# Substitutions at the interface between a nanobody and a MarR family regulator

Target sequence: MESFLVNFIKMDKLYLQTCHEVVCDYDLTRNEVICLLFLQNNKPLDSAKDIVQYRKISKGLVAKSVESLIDSGYLTVIKDALDSRILHLHPTKECEPILIKLAKARDEFHNYLMAGISEEDQLLLDKISQQMITNLEGMIS

Starting nanobody sequence: DVQLQASGGGSVQAGGSLRLSCVASQNITNFLYMGWYRQVPGSQRERVALIAFDMITYAGSVEGRFTISRDNAKNSIYLQMNNLKPEDSAVYYCRAFGLGDYWGQGTQVTVSS

In silico complex, binder last:
């Protein structure tokens, strides 16, 4: 039975749709929203290289999205102290209303998904999910 | 299958008010998102207002003038439109989506100067 993989795909699509819908008035592309979500949810990871590595979005699409976010005034860039090829991305104050909406959308979507699921089962789900990620990392290495 | 019935449109002078209603044939709590959209002939539909969970958002052009609300007992959503302007003239559509994607048939709003 393939239903749990299909369910994960559905949940991811609806989550990203929710995030895009709640910030639609800011004229952001889906890839730009994904970049902002990454920076918000994956601290201390904060570089374009990190987004490419963890989000499986092409290097070109990440670069285009980051450039657009900088041009719109939502991100600033700081070169890494040790390797000037690494660019650290920092959300600006102008980006804060967007990030607040994205954080609320994440929390509301999470609460919606967990409705009717006991605390014990939520902890078990976390444990199972972590084991699956560990299995995948072992296969890649 | 879900049916959405929009109503409450009409003609009003600038500065006036209208209240749009949209009644769903199913329990509206079954949808993740509900909203109002509008379309002027020859243009794409644009979002006017959205309810997503407990979050409400408005297009900038209507913020402060329009209020979206819902009544779960009546399976309905509403759009209270105050201080109407001629540029608000359009066909208004309700939409229920997230788990499916359904549109109402539209209701005409005409604002004369």
């Amino acid at each position: 039975m393939e239903s749990f993989l299909v369910n994960f795909i559905k949940m991811d699509k609806l989550y990203l749709q929710t995030c895009h819908e709640v910030v639609c008035d800011y004229d952001l592309t889906r890839n730009e929203v994904i970049c902002l979500l990454f920076l918000q949810n994956n601290k201390p990871l904060d570089s374009a290289k990190d987004i490419v590595q963890y989000r499986k979005i092409s290097k070109g699409l990440v670069a285009k999205s980051v450039e657009s976010l900088i041009d719109s005034g939502y991100l600033t860039v700081i070169k890494d102290a040790l390797d000037s090829r690494i660019l650290h991305l920092h959300p600006t104050k102008e980006c804060e209303p967007i990030l607040i909406k994205l954080a609320k959308a994440r929390d509301e979507f999470h609460n919606y998904l967990m409705a009717g699921i006991s605390e014990e089962d939520q902890l078990l789900l976390d444990k199972i999910s972590q084991q699956m990620i560990t299995n995948l990392e072992g296969m890649i290495s | 299958d879900v049916q959405l019935q929009a109503s409450g449109g009409g003609s009003v002078q600038a500065g006036g008010s209208l209240r749009l209603s949209c009644v769903a044939s199913q329990n509206i709590t079954n949808f993740l998102y509900m909203g109002w959209y509008r379309q002027v002939p020859g243009s794409q539909r644009e979002r006017v207002a959205l309810i997503a969970f407990d979050m409400i958002t408005y297009a900038g052009s209507v913020e402060g003038r329009f209020t979206i609300s819902r009544d779960n007992a009546k399976n309905s959503i509403y759009l209270q439109m105050n201080n109407l302007k001629p540029e608000d003239s359009a066909v208004y559509y309700c939409r229920a989506f997230g788990l499916g994607d359904y549109w109402g048939q539209g209701t005409q709003v005409t604002v004369s100067s």

The target is a MarR family transcriptional regulator from Lachnoclostridium. Its helical binding site combines a largely nonpolar patch (Leu14, Thr18, Val22, Ala105, Phe109, Tyr112) with acidic (Glu21, Asp25, Glu108) and basic (Lys101, Lys104) residues, and the starting nanobody meets it mainly through the CDR1 and CDR2 loops. Numbering is sequential along each chain, and all substitutions are in the nanobody. Structures and effects on binding are computed rather than measured, each verdict reflecting a model's assessment of the predicted interface.

## CDR1 and CDR2 against the helices

The mutant carrying Leu32 to Ile, in CDR1, is a poorer predicted binder than the starting design. Leu32 rests against target Leu14 and Tyr112. With isoleucine, which branches closer to the backbone, the nanobody cannot be placed reliably, so there are no new contacts to explain the result. The starting design remains the running best.

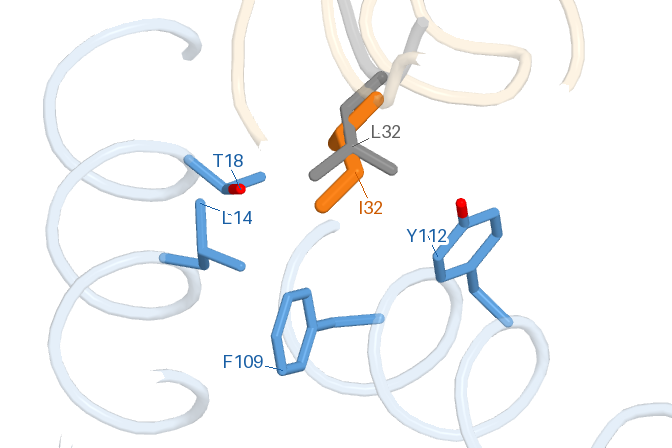
Leu32 to Ile, with the old side chain in gray, the new one in orange, and target Leu14, Thr18, Phe109 and Tyr112 in blue. Throughout, dashed lines are the polar contacts of just the one model drawn; the text follows the consensus of the predictions, so the two can differ.

Ala52 to Leu with Asp54 to Lys, both in CDR2, is predicted to be strongly beneficial, and this mutant becomes the running best. Ala52 only grazes target Val22, whereas leucine reaches target Thr18, Ala105 and Glu108. Asp54 holds a negative charge near that glutamate, while Lys54 forms a backbone hydrogen bond with it. CDR1 also adjusts, leaving target Leu14 and gaining a backbone hydrogen bond between its Asn30 and target Tyr112. Fuller packing and relief of repulsion may both contribute, but their shares cannot be separated.

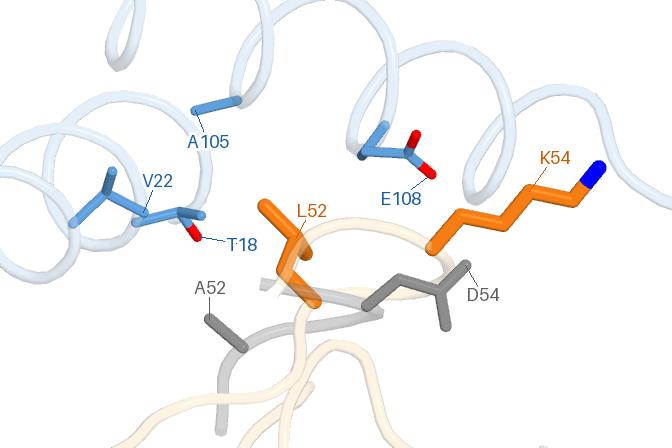
Ala52 to Leu and Asp54 to Lys, with target Thr18, Val22, Ala105 and Glu108.

Adding Thr57 to Asp and Ala59 to Arg, further along CDR2, is computed to be favorable, and both are carried forward. Position 57 exchanges a hydrogen bond to target Lys101 for a salt bridge. Arg59 pairs with target Asp25, which alanine hardly reaches, while framework Arg47 gives up its own bridge to that residue. The pair probably helps by complementing two opposite target charges.

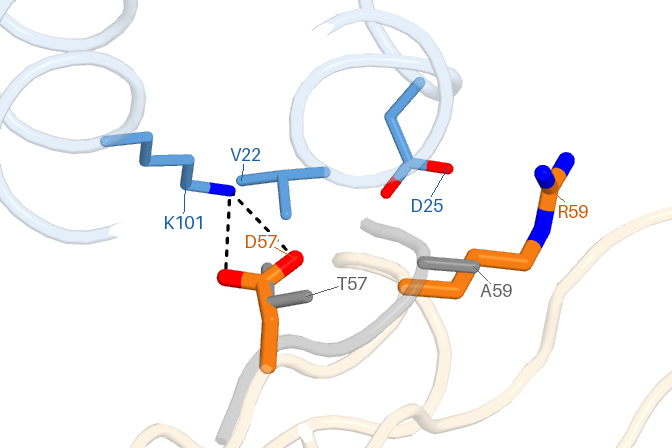
Thr57 to Asp and Ala59 to Arg, with target Val22, Asp25 and Lys101.

For Leu52 to Tyr with Phe97 to Tyr, the latter in CDR3, the predicted effect is strongly negative, and neither is kept. Tyr52 retains target Thr18 and Ala105 but trades Glu108 for Val22. Tyr97 keeps target Gln17 and loses Leu14. Extra bulk at 52 or a hydroxyl beside nonpolar surface at 97 could disturb the fit.

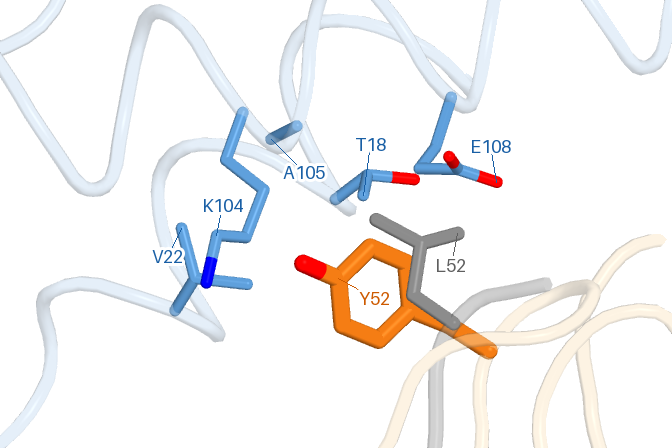
Leu52 to Tyr, with target Thr18, Val22, Lys104, Ala105 and Glu108.

Met55 to Glu, in CDR2, gives a much poorer predicted binder than the running best. Methionine spans target Val22, Lys101, Lys104, Ala105 and Glu108, of which glutamate retains only Lys104 and Glu108. Despite the nearby lysines, this position appears to need nonpolar packing, and the new carboxylate is probably repelled by target Glu108.

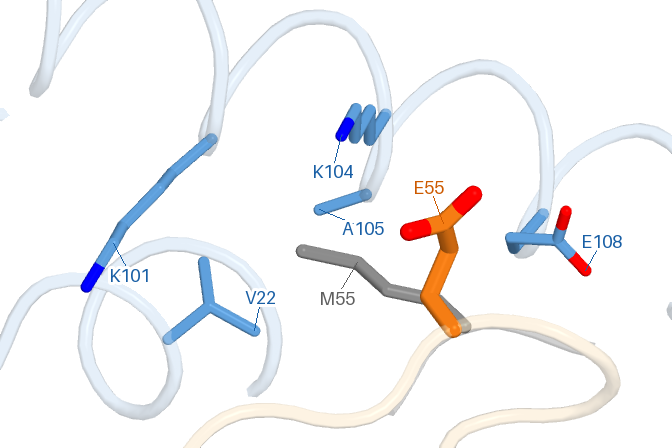
Met55 to Glu, with target Val22, Lys101, Lys104, Ala105 and Glu108.

## The surface around target Thr18 and Tyr112

Combining Tyr33 to Gly in CDR1 with Leu52 to Asp is predicted to be highly deleterious. In the running best, Tyr33 lies against target Thr18 and Glu21, and Leu52 against target Thr18, Ala105 and Glu108. The mutant has no dependable modelled arrangement. Losing the ring and bringing an acid toward target Glu108 are both plausible causes.

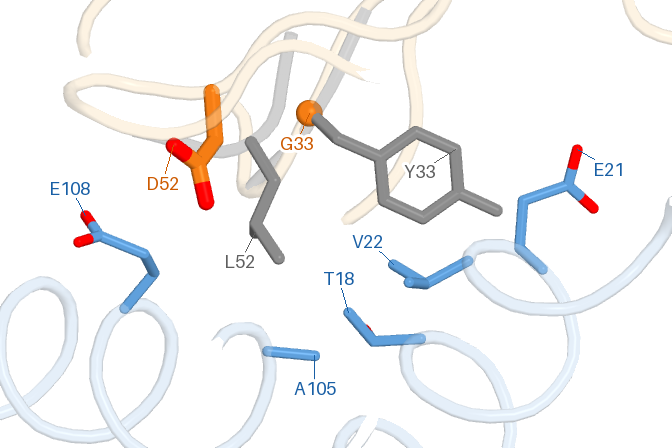
Leu52 to Asp and Tyr33 to Gly, superimposed on the earlier design's pose, with target Thr18, Glu21, Val22, Ala105 and Glu108.

With Tyr33 to Gly and the CDR2 substitution Tyr58 to Asp, the nanobody is far less likely to bind, by the model, and its placement is again uncertain. Glycine cannot replace the ring's packing, and position 58, which only brushes target Asp25, acquires a like charge. The shared Gly33 is a suspect in both mutants, but neither isolates it.

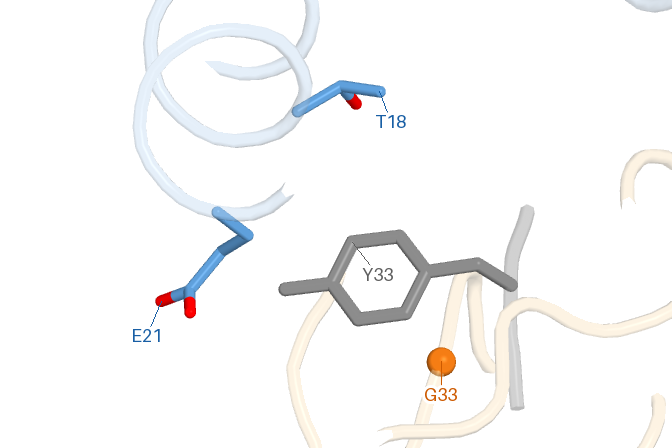
Tyr33 to Gly, with target Thr18 and Glu21.

Tyr33 to Trp is predicted to be neutral, so the running best keeps tyrosine. Tryptophan preserves the packing against target Thr18 and Glu21 and adds a hydrogen bond to Thr18, with no evident net gain. Either aromatic ring seems able to cover this surface.

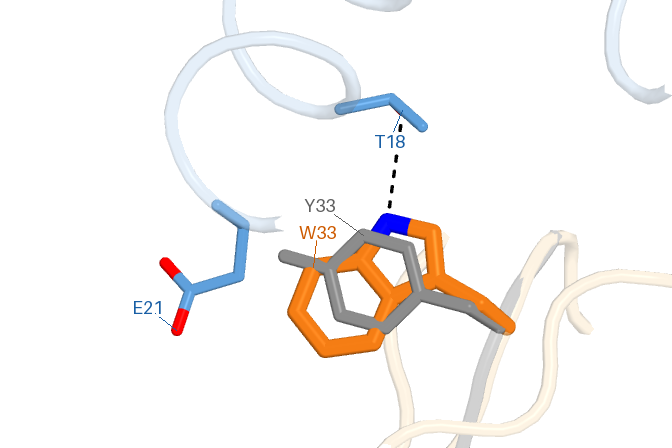
Tyr33 to Trp, with target Thr18 and Glu21.

The double substitution Leu32 to Met and Tyr33 to Gln is computed to be very unfavorable. The local contacts do not explain this: Met32 adds target Leu14 to Phe109 and Tyr112, and Gln33 keeps both of tyrosine's partners while hydrogen bonding to target Thr18. The cost may lie elsewhere, since nanobody Asn30, Phe53 and Met55 lose their contacts with target Tyr112, Asn111 and Ala105, respectively.

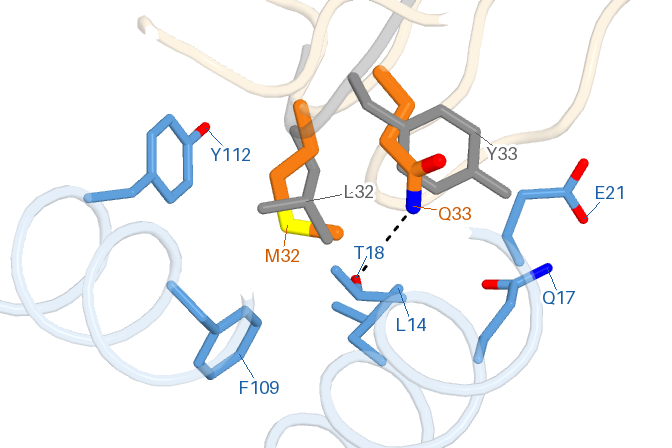
Leu32 to Met and Tyr33 to Gln, with target Leu14, Gln17, Thr18, Glu21, Phe109 and Tyr112.

Gly98 to Phe, in CDR3, has a negative predicted effect. Glycine scarcely meets target Leu14, whereas the new ring reaches target Tyr112. However, nanobody Asn30 loses its hydrogen bond to that tyrosine and nanobody Tyr33 leaves target Thr18, suggesting that the added bulk displaces CDR1.

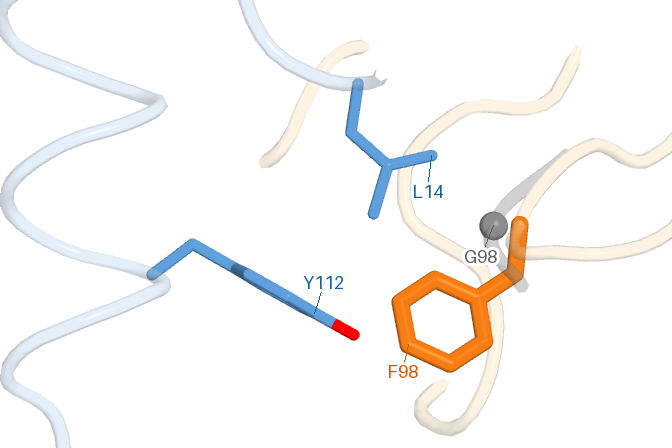
Gly98 to Phe, with target Leu14 and Tyr112.

Leu32 to Phe yields a poorer predicted binder than the running best. The ring touches the same target residues as leucine, Phe109 and Tyr112, while nanobody Phe53 and Met55 lose target Asn111 and Ala105, respectively. The larger side chain may shift CDR2 without gaining a partner of its own.

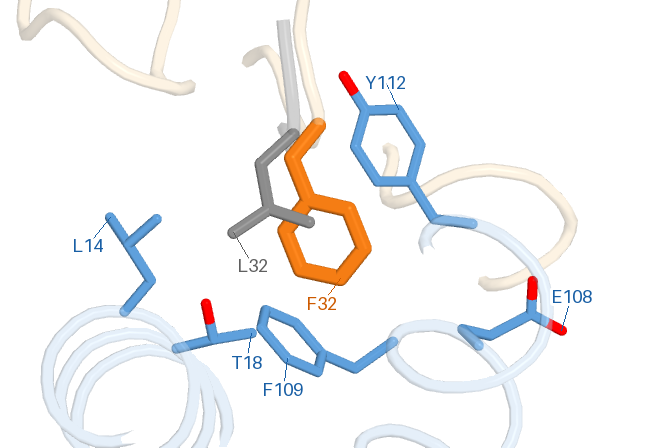
Leu32 to Phe, with target Leu14, Thr18, Glu108, Phe109 and Tyr112.

## The charged residues and the adjoining nonpolar patch

The predicted effect of Tyr33 to Arg with Asp57 to Glu is strongly negative, and the model finds no trustworthy complex. Arginine might seem suited to target Glu21, but it replaces a ring that covers both this residue and Thr18. Glutamate keeps the charge that pairs with target Lys101 but lengthens its reach. Either substitution could be responsible.

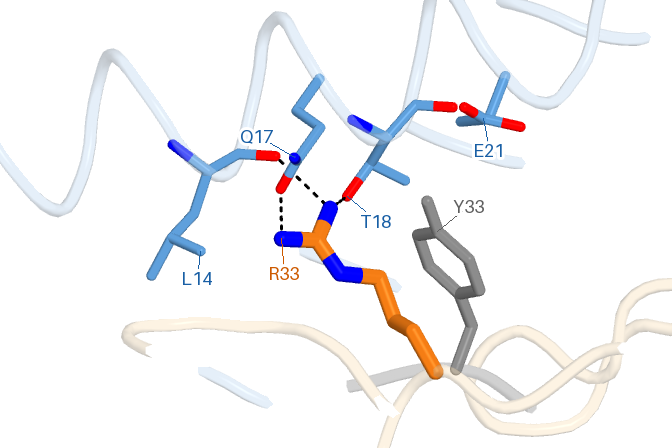
Tyr33 to Arg, with target Leu14, Gln17, Thr18 and Glu21.

Asp57 to Asn, together with Leu99 to Asn in CDR3, is predicted to be severely deleterious. Asn57 hydrogen bonds to the backbone of target Val22 but lacks the salt bridge to Lys101. Position 99 goes from marginal contact with target Leu14 to no stable contact. The lost charge pair is the more obvious explanation, although it is not tested alone.

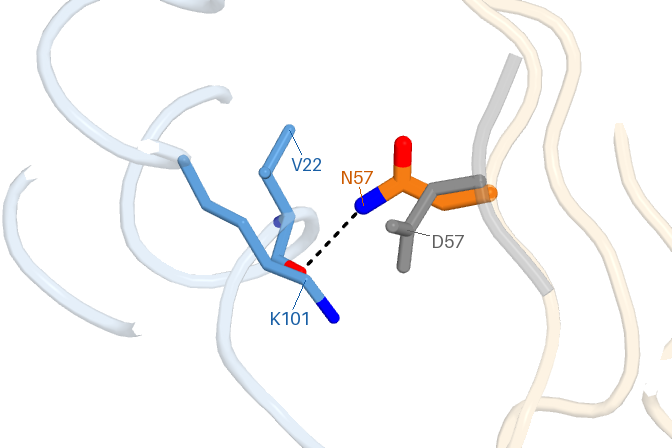
Asp57 to Asn, with target Val22 and Lys101.

Leu32 to Ile, now made on the running best with its four CDR2 substitutions, gives a better predicted binder and is carried forward. Isoleucine keeps target Phe109 and Tyr112 and adds Leu14 and Thr18. This broader packing apparently outweighs two losses at target Asp25, the packing of nanobody Arg59 and a backbone hydrogen bond from Gly60. The same substitution is computed to be unfavorable in the starting design, so its value depends on context, perhaps because the altered CDR2 seats CDR1 differently.

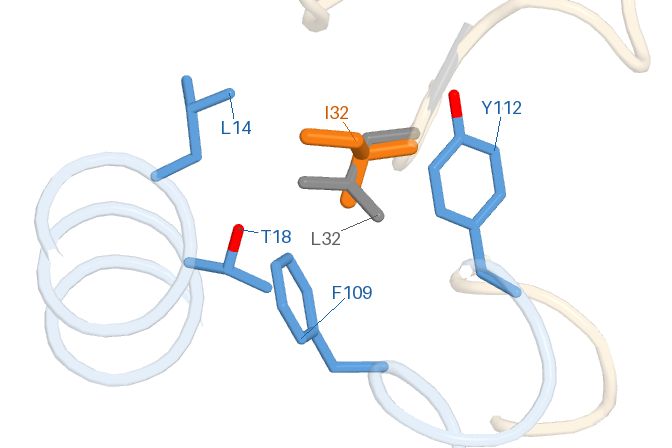
Leu32 to Ile, with target Leu14, Thr18, Phe109 and Tyr112.

The reversions Leu52 to Ala and Arg59 to Ala make the nanobody much less likely to bind, by the model, than the new running best. No reliable placement emerges. Alanine is presumably too short to replace leucine against target Thr18, Ala105 and Glu108, and it cannot form arginine's salt bridge with target Asp25.

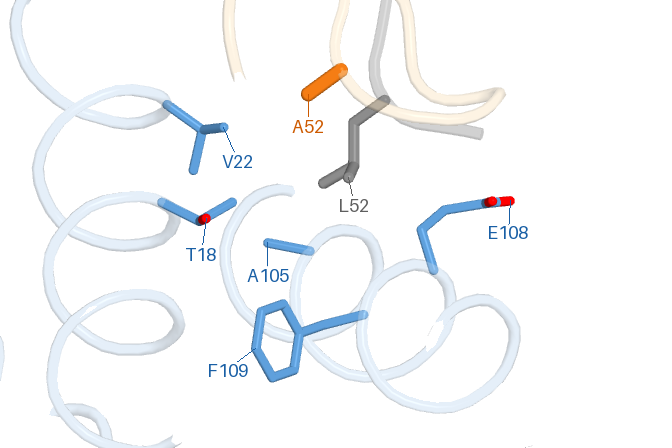
Leu52 to Ala, with target Thr18, Val22, Ala105, Glu108 and Phe109.

Tyr58 to Arg with Phe97 to Met is computed to be highly unfavorable. Local changes are too small to explain this: position 58 loses a faint contact with target Asp25, and Met97 still meets target Leu14 and Gln17. Nanobody Met55, however, parts from target Lys101 and Ala105, which may indicate a less well seated CDR2.

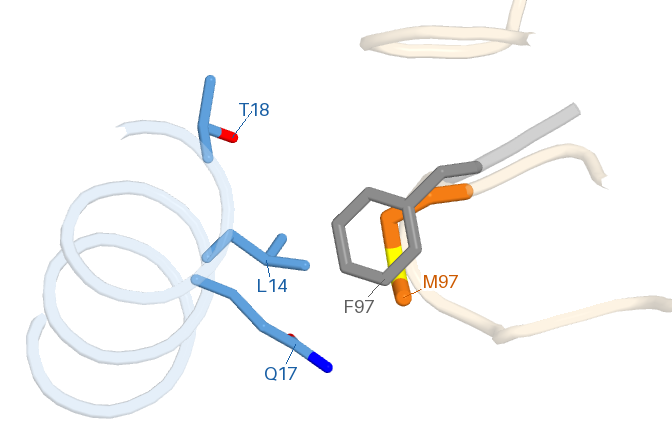
Phe97 to Met, with target Leu14, Gln17 and Thr18.

The CDR2 mutant Leu50 to Trp is a far poorer predicted binder and is not kept. Leucine sits against target Val22, whereas tryptophan only skims target Asp25. Framework Arg47 gains salt bridges to target Glu21 and Asp25, but nanobody Ile32 loses target Thr18 and Phe109. The large ring probably shifts the interface, at a cost the new polar contacts do not repay.

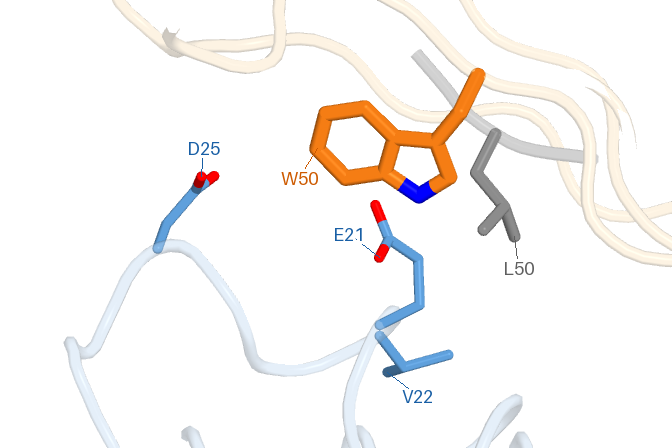
Leu50 to Trp, with target Glu21, Val22 and Asp25.

## The whole interface

The best design overall carries Leu32 to Ile, Ala52 to Leu, Asp54 to Lys, Thr57 to Asp and Ala59 to Arg. It is a far better predicted binder than the start, and its interface is modelled with confidence.

Final nanobody sequence: DVQLQASGGGSVQAGGSLRLSCVASQNITNFIYMGWYRQVPGSQRERVALILFKMIDYRGSVEGRFTISRDNAKNSIYLQMNNLKPEDSAVYYCRAFGLGDYWGQGTQVTVSS

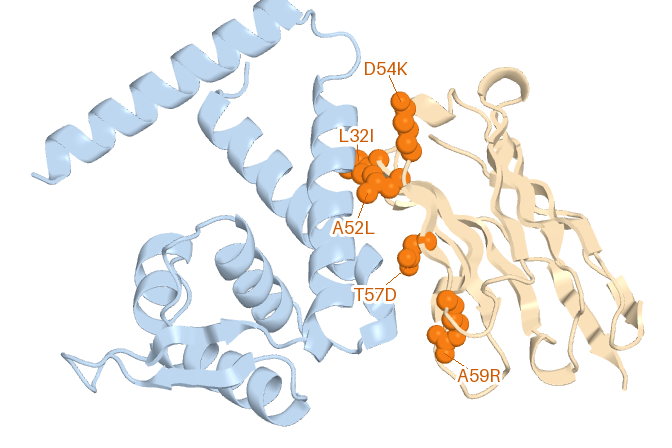
The final complex, with the target in pale blue, the nanobody in pale orange and side chains that differ from the start as orange spheres.

The predictions favor medium-sized nonpolar side chains over the target's nonpolar patch: Leu50, Leu52 and Met55, with Ile32 once the CDR2 substitutions are present. They also favor tyrosine or tryptophan at 33, against target Thr18 and Glu21. Nanobody Phe53 and Phe97 extend the packing to target Tyr112 and Leu14, respectively.

Around this core, the model prefers complementary charges, with an acid at 57 for target Lys101 and a base at 59 for target Asp25. The unchanged nanobody Tyr37 and Arg95 supply polar partners for target Glu21. The predictions argue against acids near target Glu108, most clearly at 55 and possibly at 52 and 54, and against large rings at 32, 50 and 98. Mutants that trim 33, or 52 and 59 together, also fare badly, and an added contact seldom helps when established packing is lost elsewhere in the nonpolar core without compensation.